# Mutating an antibody Fv against the AIDA autotransporter

Target, the AIDA autotransporter of Salmonella enterica: MTKEGDGTLILSNTANDYGNTNINGGTLSANDAAALGSGDVAIAENAKLELGQGTLDNNVTGGGQIIKSGSGDLIVTGDNTYSGGTTITGGMLTADHADSLGTGAIANNGVLQVGEGELENTLSGSGSLVKTGMGELTLSGDNTYSGRHHHCRWCADCR

Starting Fv (heavy chain H: and light chain L:, each numbered sequentially): VH: EVQLVESGGGLVQPGGSLRLSCAASGFDIDEHRMHWVRQAPGKGLEWVASIRTSRGSISYADSVKGRFTISADTSKNTAYLQMNSLRAEDTAVYYCARESRLVVNGTLAYFLGYWGQGTLVTVSS VL: DIQMTQSPSSLSASVGDRVTITCRASQSIYNGLAWYQQKPGKAPKLLIYSASTLQSGVPSRFSGSRSGTDFTLTISSLQPEDFATYYCQQTLNAPLTFGQGTKVEIK

In silico complex, binder last:
Amino acid sequence: MTKEGDGTLILSNTANDYGNTNINGGTLSANDAAALGSGDVAIAENAKLELGQGTLDNNVTGGGQIIKSGSGDLIVTGDNTYSGGTTITGGMLTADHADSLGTGAIANNGVLQVGEGELENTLSGSGSLVKTGMGELTLSGDNTYSGRHHHCRWCADCR
Amino acid sequence: EVQLVESGGGLVQPGGSLRLSCAASGFDIDEHRMHWVRQAPGKGLEWVASIRTSRGSISYADSVKGRFTISADTSKNTAYLQMNSLRAEDTAVYYCARESRLVVNGTLAYFLGYWGQGTLVTVSS
Amino acid sequence: DIQMTQSPSSLSASVGDRVTITCRASQSIYNGLAWYQQKPGKAPKLLIYSASTLQSGVPSRFSGSRSGTDFTLTISSLQPEDFATYYCQQTLNAPLTFGQGTKVEIK
């Protein structure tokens, strides 16, 4: 599937079973990540993938951004290399591993849960950061975070 | 069917070395974190080490850091625990366990869902 | 490090009794707790994960609950096959830690 143009395309069917998704412009929006099918997702520079809830186990690449919107719960588990950053406007985003959050800056105004790894991303916003899972989490990015500091220290394991 | 079979235990003198193996079947070990958990005779469970090969993550309990090395050979679907500079307090049954990860109520739950039968390591002069 | 304090260390009960075992975490672990059963000479077996979710194939007489940092395993009607040692485990952060265990003996 390929999204073109500057507008927003909304996917609402969670029974989709198509291959790869290319987001070449504008925003591809899905309330539930299941609407993206099972293939890889490529987000072009300045394009956006907006998700509300569900499990994103697709591998996400490209120069674009992921937006977690709404009050729902989103889980990301892929090995993700997207570089345009992550914006959490509300609800909860759980990353199985820090590498599921790509390489760009994270603006967190909801709850970000991270399982393990090295979170090198610049973290900002007023939301909460929570450690989860049975691995170790290290924070090593430049941090302008104004939210509550939940059991994490600079370049230290978090809880 | 998921199975884990430990081997390599035995009797060894203090300061000696042993290598434990955990042969896995029914799943690929590069898709799951593998753990070693030990139990001294008559005692409780103590976590020892874990490896998640897909993410390059390795962790150790403080009691074994610098002496034990966890590794995996994904082509043989086998995890290993190299134990060096063994001490009497390392005497235990060593279990291999596979970490499970499931979606529960919109978040991830983690637990040790599958265990091997254990292999006994005795460190005695 | 997260410490898990499990109580009691042992108990004796009759078949049909309601049995409760508690674990307290030294800090918040949310629902990151599992319960295991271990019979003599055997590997531990998972009973409950995520504090209260019963593993497939585990009898419904087993249940788990959470109140803050306090976690409870309940056996509603003890059966002869429930003679075992029970462990809680926090699943939130390395190093992983277990409670010291509770040995359940049948009178």
């Amino acid at each position: 599937m390929t999204k073109e143009g500057d507008g927003t395309l909304i996917l609402s069917n969670t029974a989709n079973d198509y291959g790869n998704t290319n987001i070449n412009g504008g925003t591809l929006s899905a309330n539930d990540a299941a609407a993206l099918g099972s293939g890889d997702v490529a987000i072009a520079e300045n394009a956006k993938l907006e998700l509300g809830q569900g499990t994103l186990d697709n591998n996400v690449t490209g120069g674009g951004q992921i937006i977690k919107s709404g009050s729902g719960d989103l889980i990301v588990t892929g090995d993700n290399t997207y570089s345009g950053g992550t914006t959490i406007t509300g609800g909860m985003l759980t990353a199985d591993h820090a590498d599921s959050l790509g390489t760009g800056a994270i603006a967190n105004n909801g709850v970000l849960q991270v399982g393990e790894g090295e979170l090198e991303n610049t973290l900002s916003g007023s939301g909460s950061l929570v450690k989860t899972g049975m691995g170790e989490l290290t924070l090593s990015g430049d941090n302008t975070y104004s939210g509550r500091h939940h059991h994490c220290r600079w370049c230290a394991d978090c809880r | 069917e998921v199975q884990l079979v430990e081997s390599g235990g035995g009797l060894v003198q203090p300061g000696g070395s042993l290598r434990l193996s955990c042969a896995a079947s029914g799943f690929d070990i590069d898709e799951h974190r593998m753990h070693w958990v030990r139990q001294a005779p008559g005692k409780g469970l103590e976590w020892v080490a874990s490896i998640r090969t897909s993410r390059g993550s390795i962790s150790y309990a403080d009691s074994v850091k610098g002496r034990f090395t966890i590794s995996a050979d994904t082509s043989k679907n086998t995890a290993y625990l190299q134990m060096n500079s063994l001490r009497a307090e390392d005497t235990a049954v060593y279990y291999c366990a596979r970490e499970s990860r499931l979606v529960v109520n919109g978040t991830l739950a983690y637990f040790l869902g599958y265990w091997g039968q254990g292999t006994l390591v005795t460190v005695s002069s | 490090d997260i410490q898990m304090t499990q109580s009691p260390s042992s108990l004796s009960a009759s078949v049909g009794d309601r049995v409760t075992i508690t674990c307290r975490a030294s800090q918040s672990i949310y629902n990151g707790l599992a319960w295991y059963q271990q019979k003599p000479g055997k590997a531990p077996k998972l009973l409950i994960y995520s504090a209260s979710t019963l593993q497939s194939g585990v009898p419904s007489r087993f249940s788990g609950s959470r109140s803050g940092t306090d976690f409870t395993l309940t056996i509603s009607s003890l059966q002869p096959e429930d003679f075992a040692t029970y462990y809680c485990q926090q699943t939130l952060n390395a190093p992983l830690t277990f409670g010291q265990g509770t040995k359940v003996e049948i009178k």

Every structure and every effect on binding described here came from computation rather than experiment.

(1) With H:Arg52 to Gly, the binder likely ranked below the baseline, at this point the starting design. In CDR-H2, the arginine had formed salt bridges with Asp96 and Glu116 of the target (whose residues carry no prefix). Glycine made no lasting contact. New hydrogen bonds from H:Arg55 and H:Ser57 apparently could not replace a positive charge beside these acidic residues, and the arginine was retained.

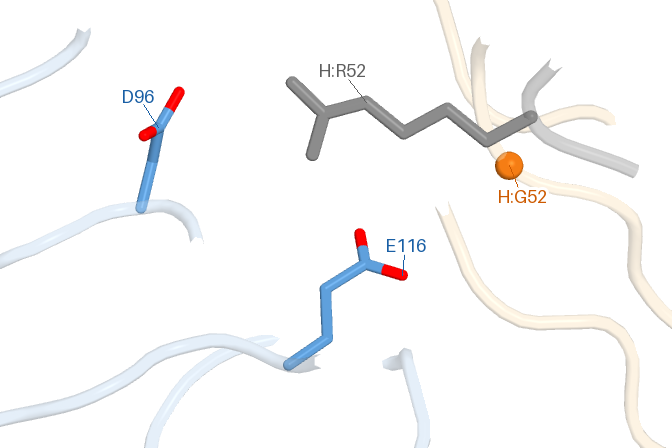
H:Arg52 to Gly beside Asp96 and Glu116, with the old side chain in gray, the new residue in orange and target residues in blue. Throughout, dashed lines are the polar contacts of just the one model drawn; the discussion ignores those that don't recur across predictions.

(2) The next mutant carried H:Thr107 to Ile; predicted target binding was diminished. This CDR-H3 threonine had hydrogen bonded to Gln113, whereas isoleucine only grazed Asp73 and Met92. Both side chains branch at the beta carbon, but only threonine has a hydroxyl, which was probably the useful feature. The baseline was unchanged.

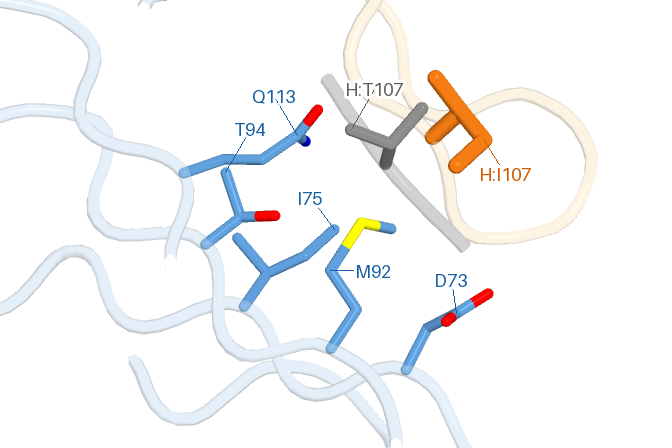
H:Thr107 to Ile among target Asp73, Ile75, Met92, Thr94 and Gln113.

(3) Binding was evaluated for H:Arg55 to Lys together with L:Asn93 to Asp, a pair predicted to help. In CDR-H2, the arginine had engaged Asp79 and the backbone of Thr77 and Gly78. Lysine paired with Asp99 instead and still rested against His97. In CDR-L3, aspartate kept the backbone hydrogen bond with Gly133 and replaced a hydrogen bond to Lys131 with salt bridges to Lys131 and Arg153. Nearby, L:Thr91 and L:Ala94 gained backbone hydrogen bonds, although H:Ser57 lost its bond to Glu116. Better charge pairing plausibly explained the gain, but neither mutation was tested alone. Both entered the baseline.

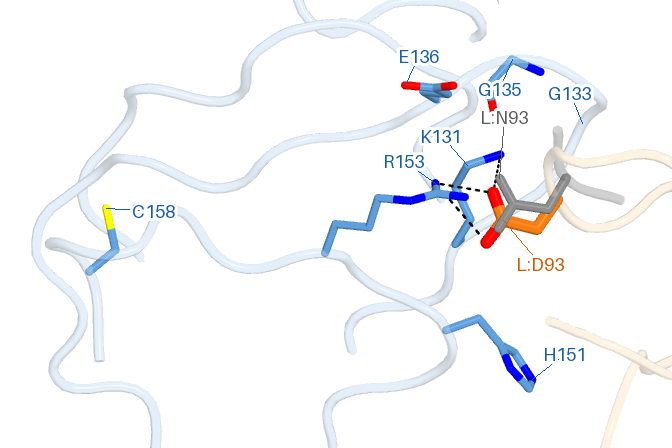
L:Asn93 to Asp with nearby target residues, including Lys131, Gly133 and Arg153.

(4) With H:Tyr110 to Leu, the binder was predicted to rank far below the baseline. This CDR-H3 tyrosine had lain along the target loop at Thr132, Gly133 and Met134 while hydrogen bonding to Asp96. Leucine reached only Gly133 and Met134, and hydrogen bonds from H:Ser59 and H:Thr107 also disappeared. The ring may therefore have helped seat the surrounding interface. Tyrosine stayed.

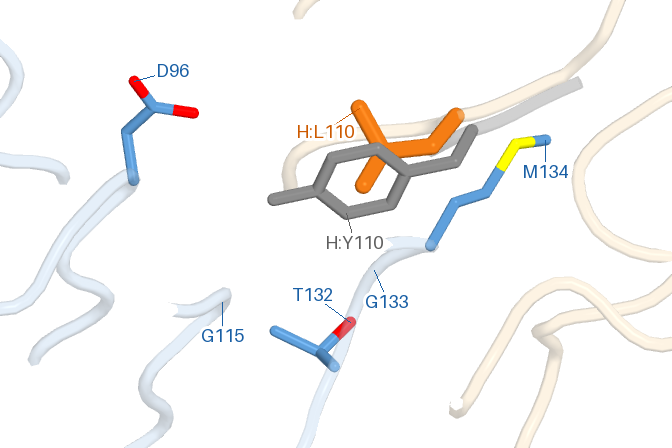
H:Tyr110 to Leu near target Asp96, Thr132, Gly133 and Met134.

(5) This mutant combined H:Arg33 to Tyr, H:Tyr110 to Thr and H:Leu112 to Arg; computed binding was greatly diminished. Previously, H:Arg33 in CDR-H1 had formed a salt bridge with Glu116, and both CDR-H3 residues had touched Met134. The mutant could not be placed reliably on the target, so no new contacts were available to explain the result. Lost charge pairing and disrupted nonpolar packing were both possible causes. All three mutations were discarded.

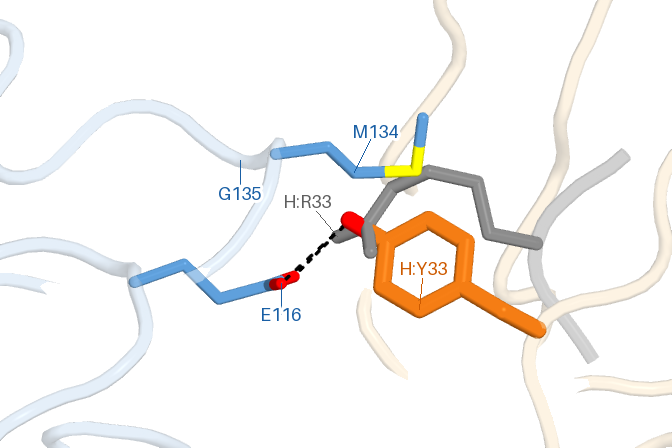
H:Arg33 to Tyr with target Glu116, Met134 and Gly135.

(6) Binding was evaluated for H:Thr107 to Ile with L:Asp93 to Asn, which hurt modelled binding severely. Isoleucine gave up hydrogen bonds to Thr94 and Gln113, while the restored asparagine lacked the salt bridges to Lys131 and Arg153. The drop exceeded that for isoleucine alone in mutant 2, suggesting that the negative charge mattered, although the baselines differed. Neither mutation was kept.

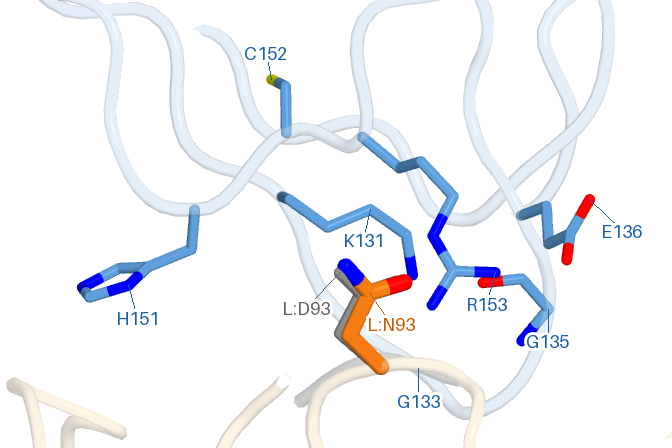
L:Asp93 to Asn with nearby target residues, including Lys131, Gly133 and Arg153.

(7) With L:Ser28 to Lys, the binder likely ranked alongside the baseline. The backbone of this CDR-L1 serine had hydrogen bonded to His151, and lysine found no stable partner. That bond seemed to contribute little, and the baseline remained as it was.

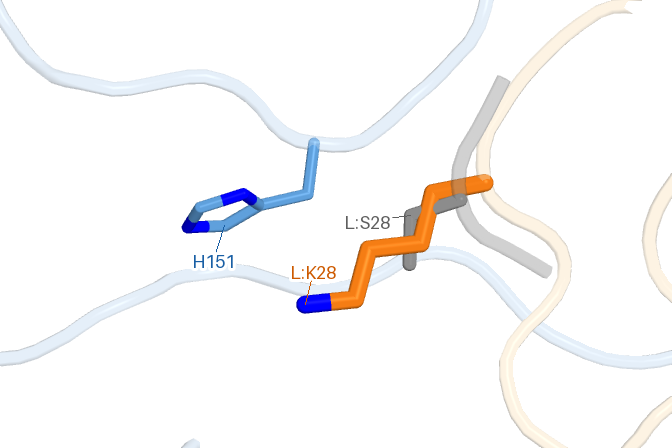
L:Ser28 to Lys near target His151.

(8) The next mutant paired H:Tyr110 to Arg with L:Leu92 to Phe; predicted binding fell sharply. Arginine formed a salt bridge with Asp96 but, like leucine before it, lost Thr132. In CDR-L3, phenylalanine contacted Thr132 and Gly133 but gave up the contacts of L:Leu92 with Lys131 and His151. Hydrogen bonds from H:Ser59 to Glu136 and H:Thr107 to Thr94 also vanished. Added charge pairing apparently did not offset the altered fit, though the blame could not be divided. The pair was dropped.

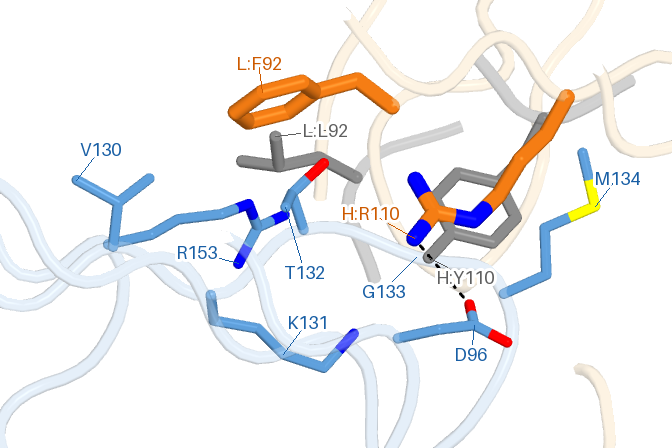
H:Tyr110 to Arg and L:Leu92 to Phe around target Asp96, Arg153 and the stretch from Val130 to Met134.

(9) Binding was evaluated for L:Tyr30 to Phe, which was predicted neither to help nor to hurt. The CDR-L1 ring still lay against Val130, while removal of the hydroxyl cost a hydrogen bond to His150. That bond appeared dispensable, but with nothing gained, the baseline kept tyrosine.

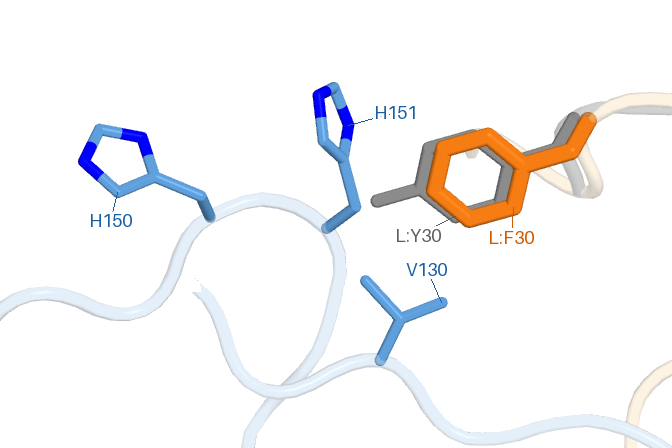
L:Tyr30 to Phe beside target Val130, His150 and His151.

(10) With H:Lys55 to Phe, the binder likely ranked below the baseline. Phenylalanine preserved the contact with His97 but could not form the salt bridge to Asp99, in a target helix. Packing alone seemed insufficient beside this acidic residue, and lysine was retained.

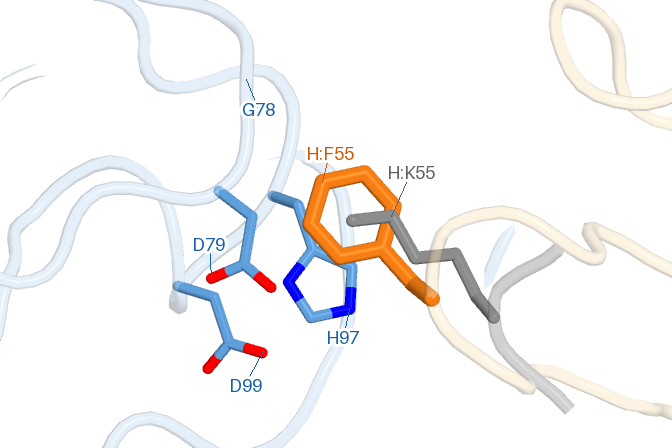
H:Lys55 to Phe near target Gly78, Asp79, His97 and Asp99.

(11) This mutant carried L:Leu96 to Ala; predicted target binding was enhanced. The smaller CDR-L3 side chain still touched Met134, and H:His35 now met that methionine too. H:Ser57 regained its hydrogen bond to Glu116 and H:Ser59 settled against Glu136, although H:Tyr110 lost its bond to Asp96. Trimming the leucine may have eased crowding around Met134 and let the heavy chain fit more closely. Alanine joined the baseline.

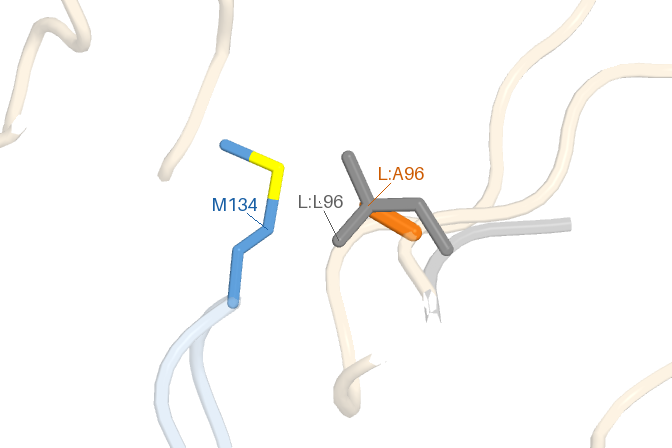
L:Leu96 to Ala beside target Met134.

(12) Binding was evaluated for H:Glu99 to Trp with L:Ser28 to His, which hurt computed binding greatly. In CDR-H3, tryptophan contacted Met134 as glutamate had, but H:Thr107 lost Gln113 and H:Tyr110 lost Thr132. Histidine merely brushed Trp154, from a position that had no stable contact in this baseline. Excess bulk beside Met134 was a plausible cause, although tryptophan was never tested alone. Both mutations were set aside.

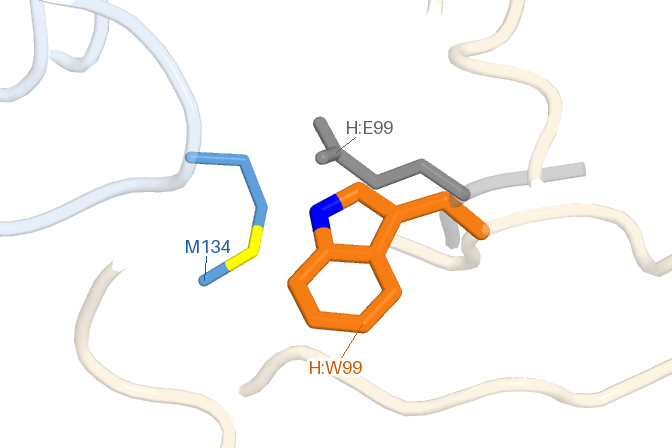
H:Glu99 to Trp beside target Met134.

(13) With H:Ser57 to Thr, H:Val103 to Ser and H:Leu108 to Pro, the binder likely ranked below the baseline. Threonine kept the hydrogen bond to Glu116 and added packing there. In CDR-H3, serine lost valine's contact with Ile75, while proline held Ile75 and Thr94 but no longer reached Asp96. H:Lys55 also parted from Asp99. Reduced nonpolar coverage of the target's strands may have contributed, and none of the mutations was carried forward.

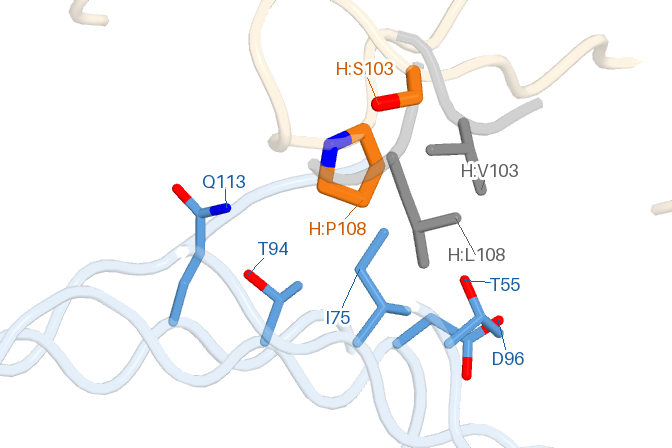
H:Leu108 to Pro and H:Val103 to Ser with target Thr55, Ile75, Thr94, Asp96 and Gln113.

(14) The next mutant combined H:Gly106 to Ala, L:Ser28 to Arg and L:Ala94 to Gly; expected binding was diminished. All three positions had made little or no contact. Now H:Ala106 rested on Asp73, the L:Arg28 backbone bonded to His151, and the L:Gly94 backbone bonded to Gly135 and Arg153. These added contacts did not explain the decline, though adding or removing glycine can alter a loop's preferred shape. The baseline stood.

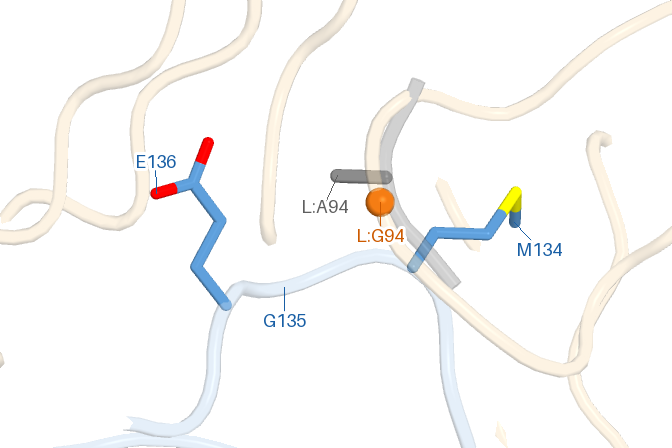
L:Ala94 to Gly near target Met134, Gly135 and Glu136.

(15) Binding was evaluated for H:Arg101 to Lys, L:Leu92 to Gln and L:Ala94 to Ser, which together were predicted to help. In CDR-H3, lysine preserved the salt bridge with Asp96 and also packed against it. In CDR-L3, glutamine hydrogen bonded through its side chain to the Lys131 backbone and stayed against Thr132, though leucine's other contacts were lost. Serine lay against Gly135 and bonded through its backbone to Arg153, where alanine had only skimmed the surface. H:Tyr110 also recovered its bond to Asp96. A better polar fit may have been responsible, but no single mutation could be credited. All three were kept.

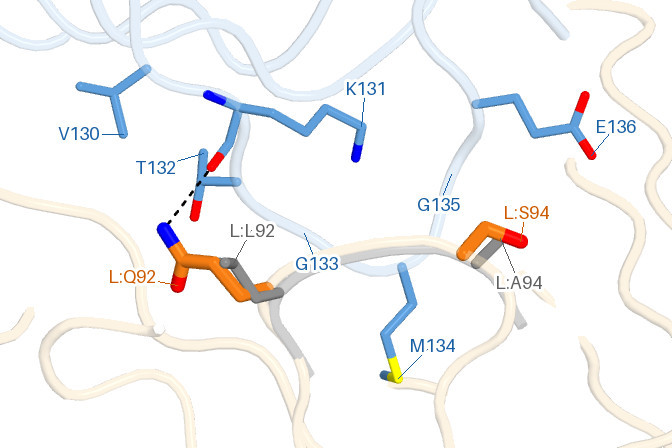
L:Leu92 to Gln and L:Ala94 to Ser along the target segment from Val130 to Glu136.

Mutant 15 was the best design overall and was predicted to bind far better than the starting Fv. It differed from the start by H:Lys55, H:Lys101, L:Gln92, L:Asp93, L:Ser94 and L:Ala96, and its interface was modelled with confidence.

Final sequence: VH: EVQLVESGGGLVQPGGSLRLSCAASGFDIDEHRMHWVRQAPGKGLEWVASIRTSKGSISYADSVKGRFTISADTSKNTAYLQMNSLRAEDTAVYYCARESKLVVNGTLAYFLGYWGQGTLVTVSS VL: DIQMTQSPSSLSASVGDRVTITCRASQSIYNGLAWYQQKPGKAPKLLIYSASTLQSGVPSRFSGSRSGTDFTLTISSLQPEDFATYYCQQTQDSPATFGQGTKVEIK

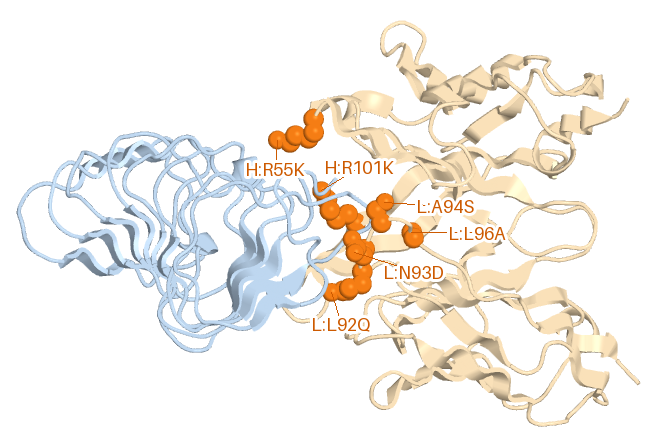
The whole final complex, with the target in pale blue, the binder in pale orange and side chains that differ from the start as orange spheres.

The predictions favored a binder that matched the target's charges and surrounded its Met134 loop. Positive side chains at H:33, H:52, H:55 and H:101 met the acidic surface formed by Asp96, Asp99 and Glu116, while aspartate at L:93 faced Lys131. Along the loop, the preferred arrangement was tyrosine at H:110, leucine at H:112 and a small alanine at L:96, with polar residues accepted at L:92 and L:94. The target's strands suited a hydroxyl at H:107, for Thr94 and Gln113, and nonpolar side chains at H:103 and H:108 over Ile75.

The predictions argued against removing the charge at H:52 or H:55, losing the H:107 hydroxyl, replacing H:Tyr110 and, less certainly, adding bulk beside Met134. The single mutations at L:28 and L:30 made little predicted difference, even though each removed a hydrogen bond.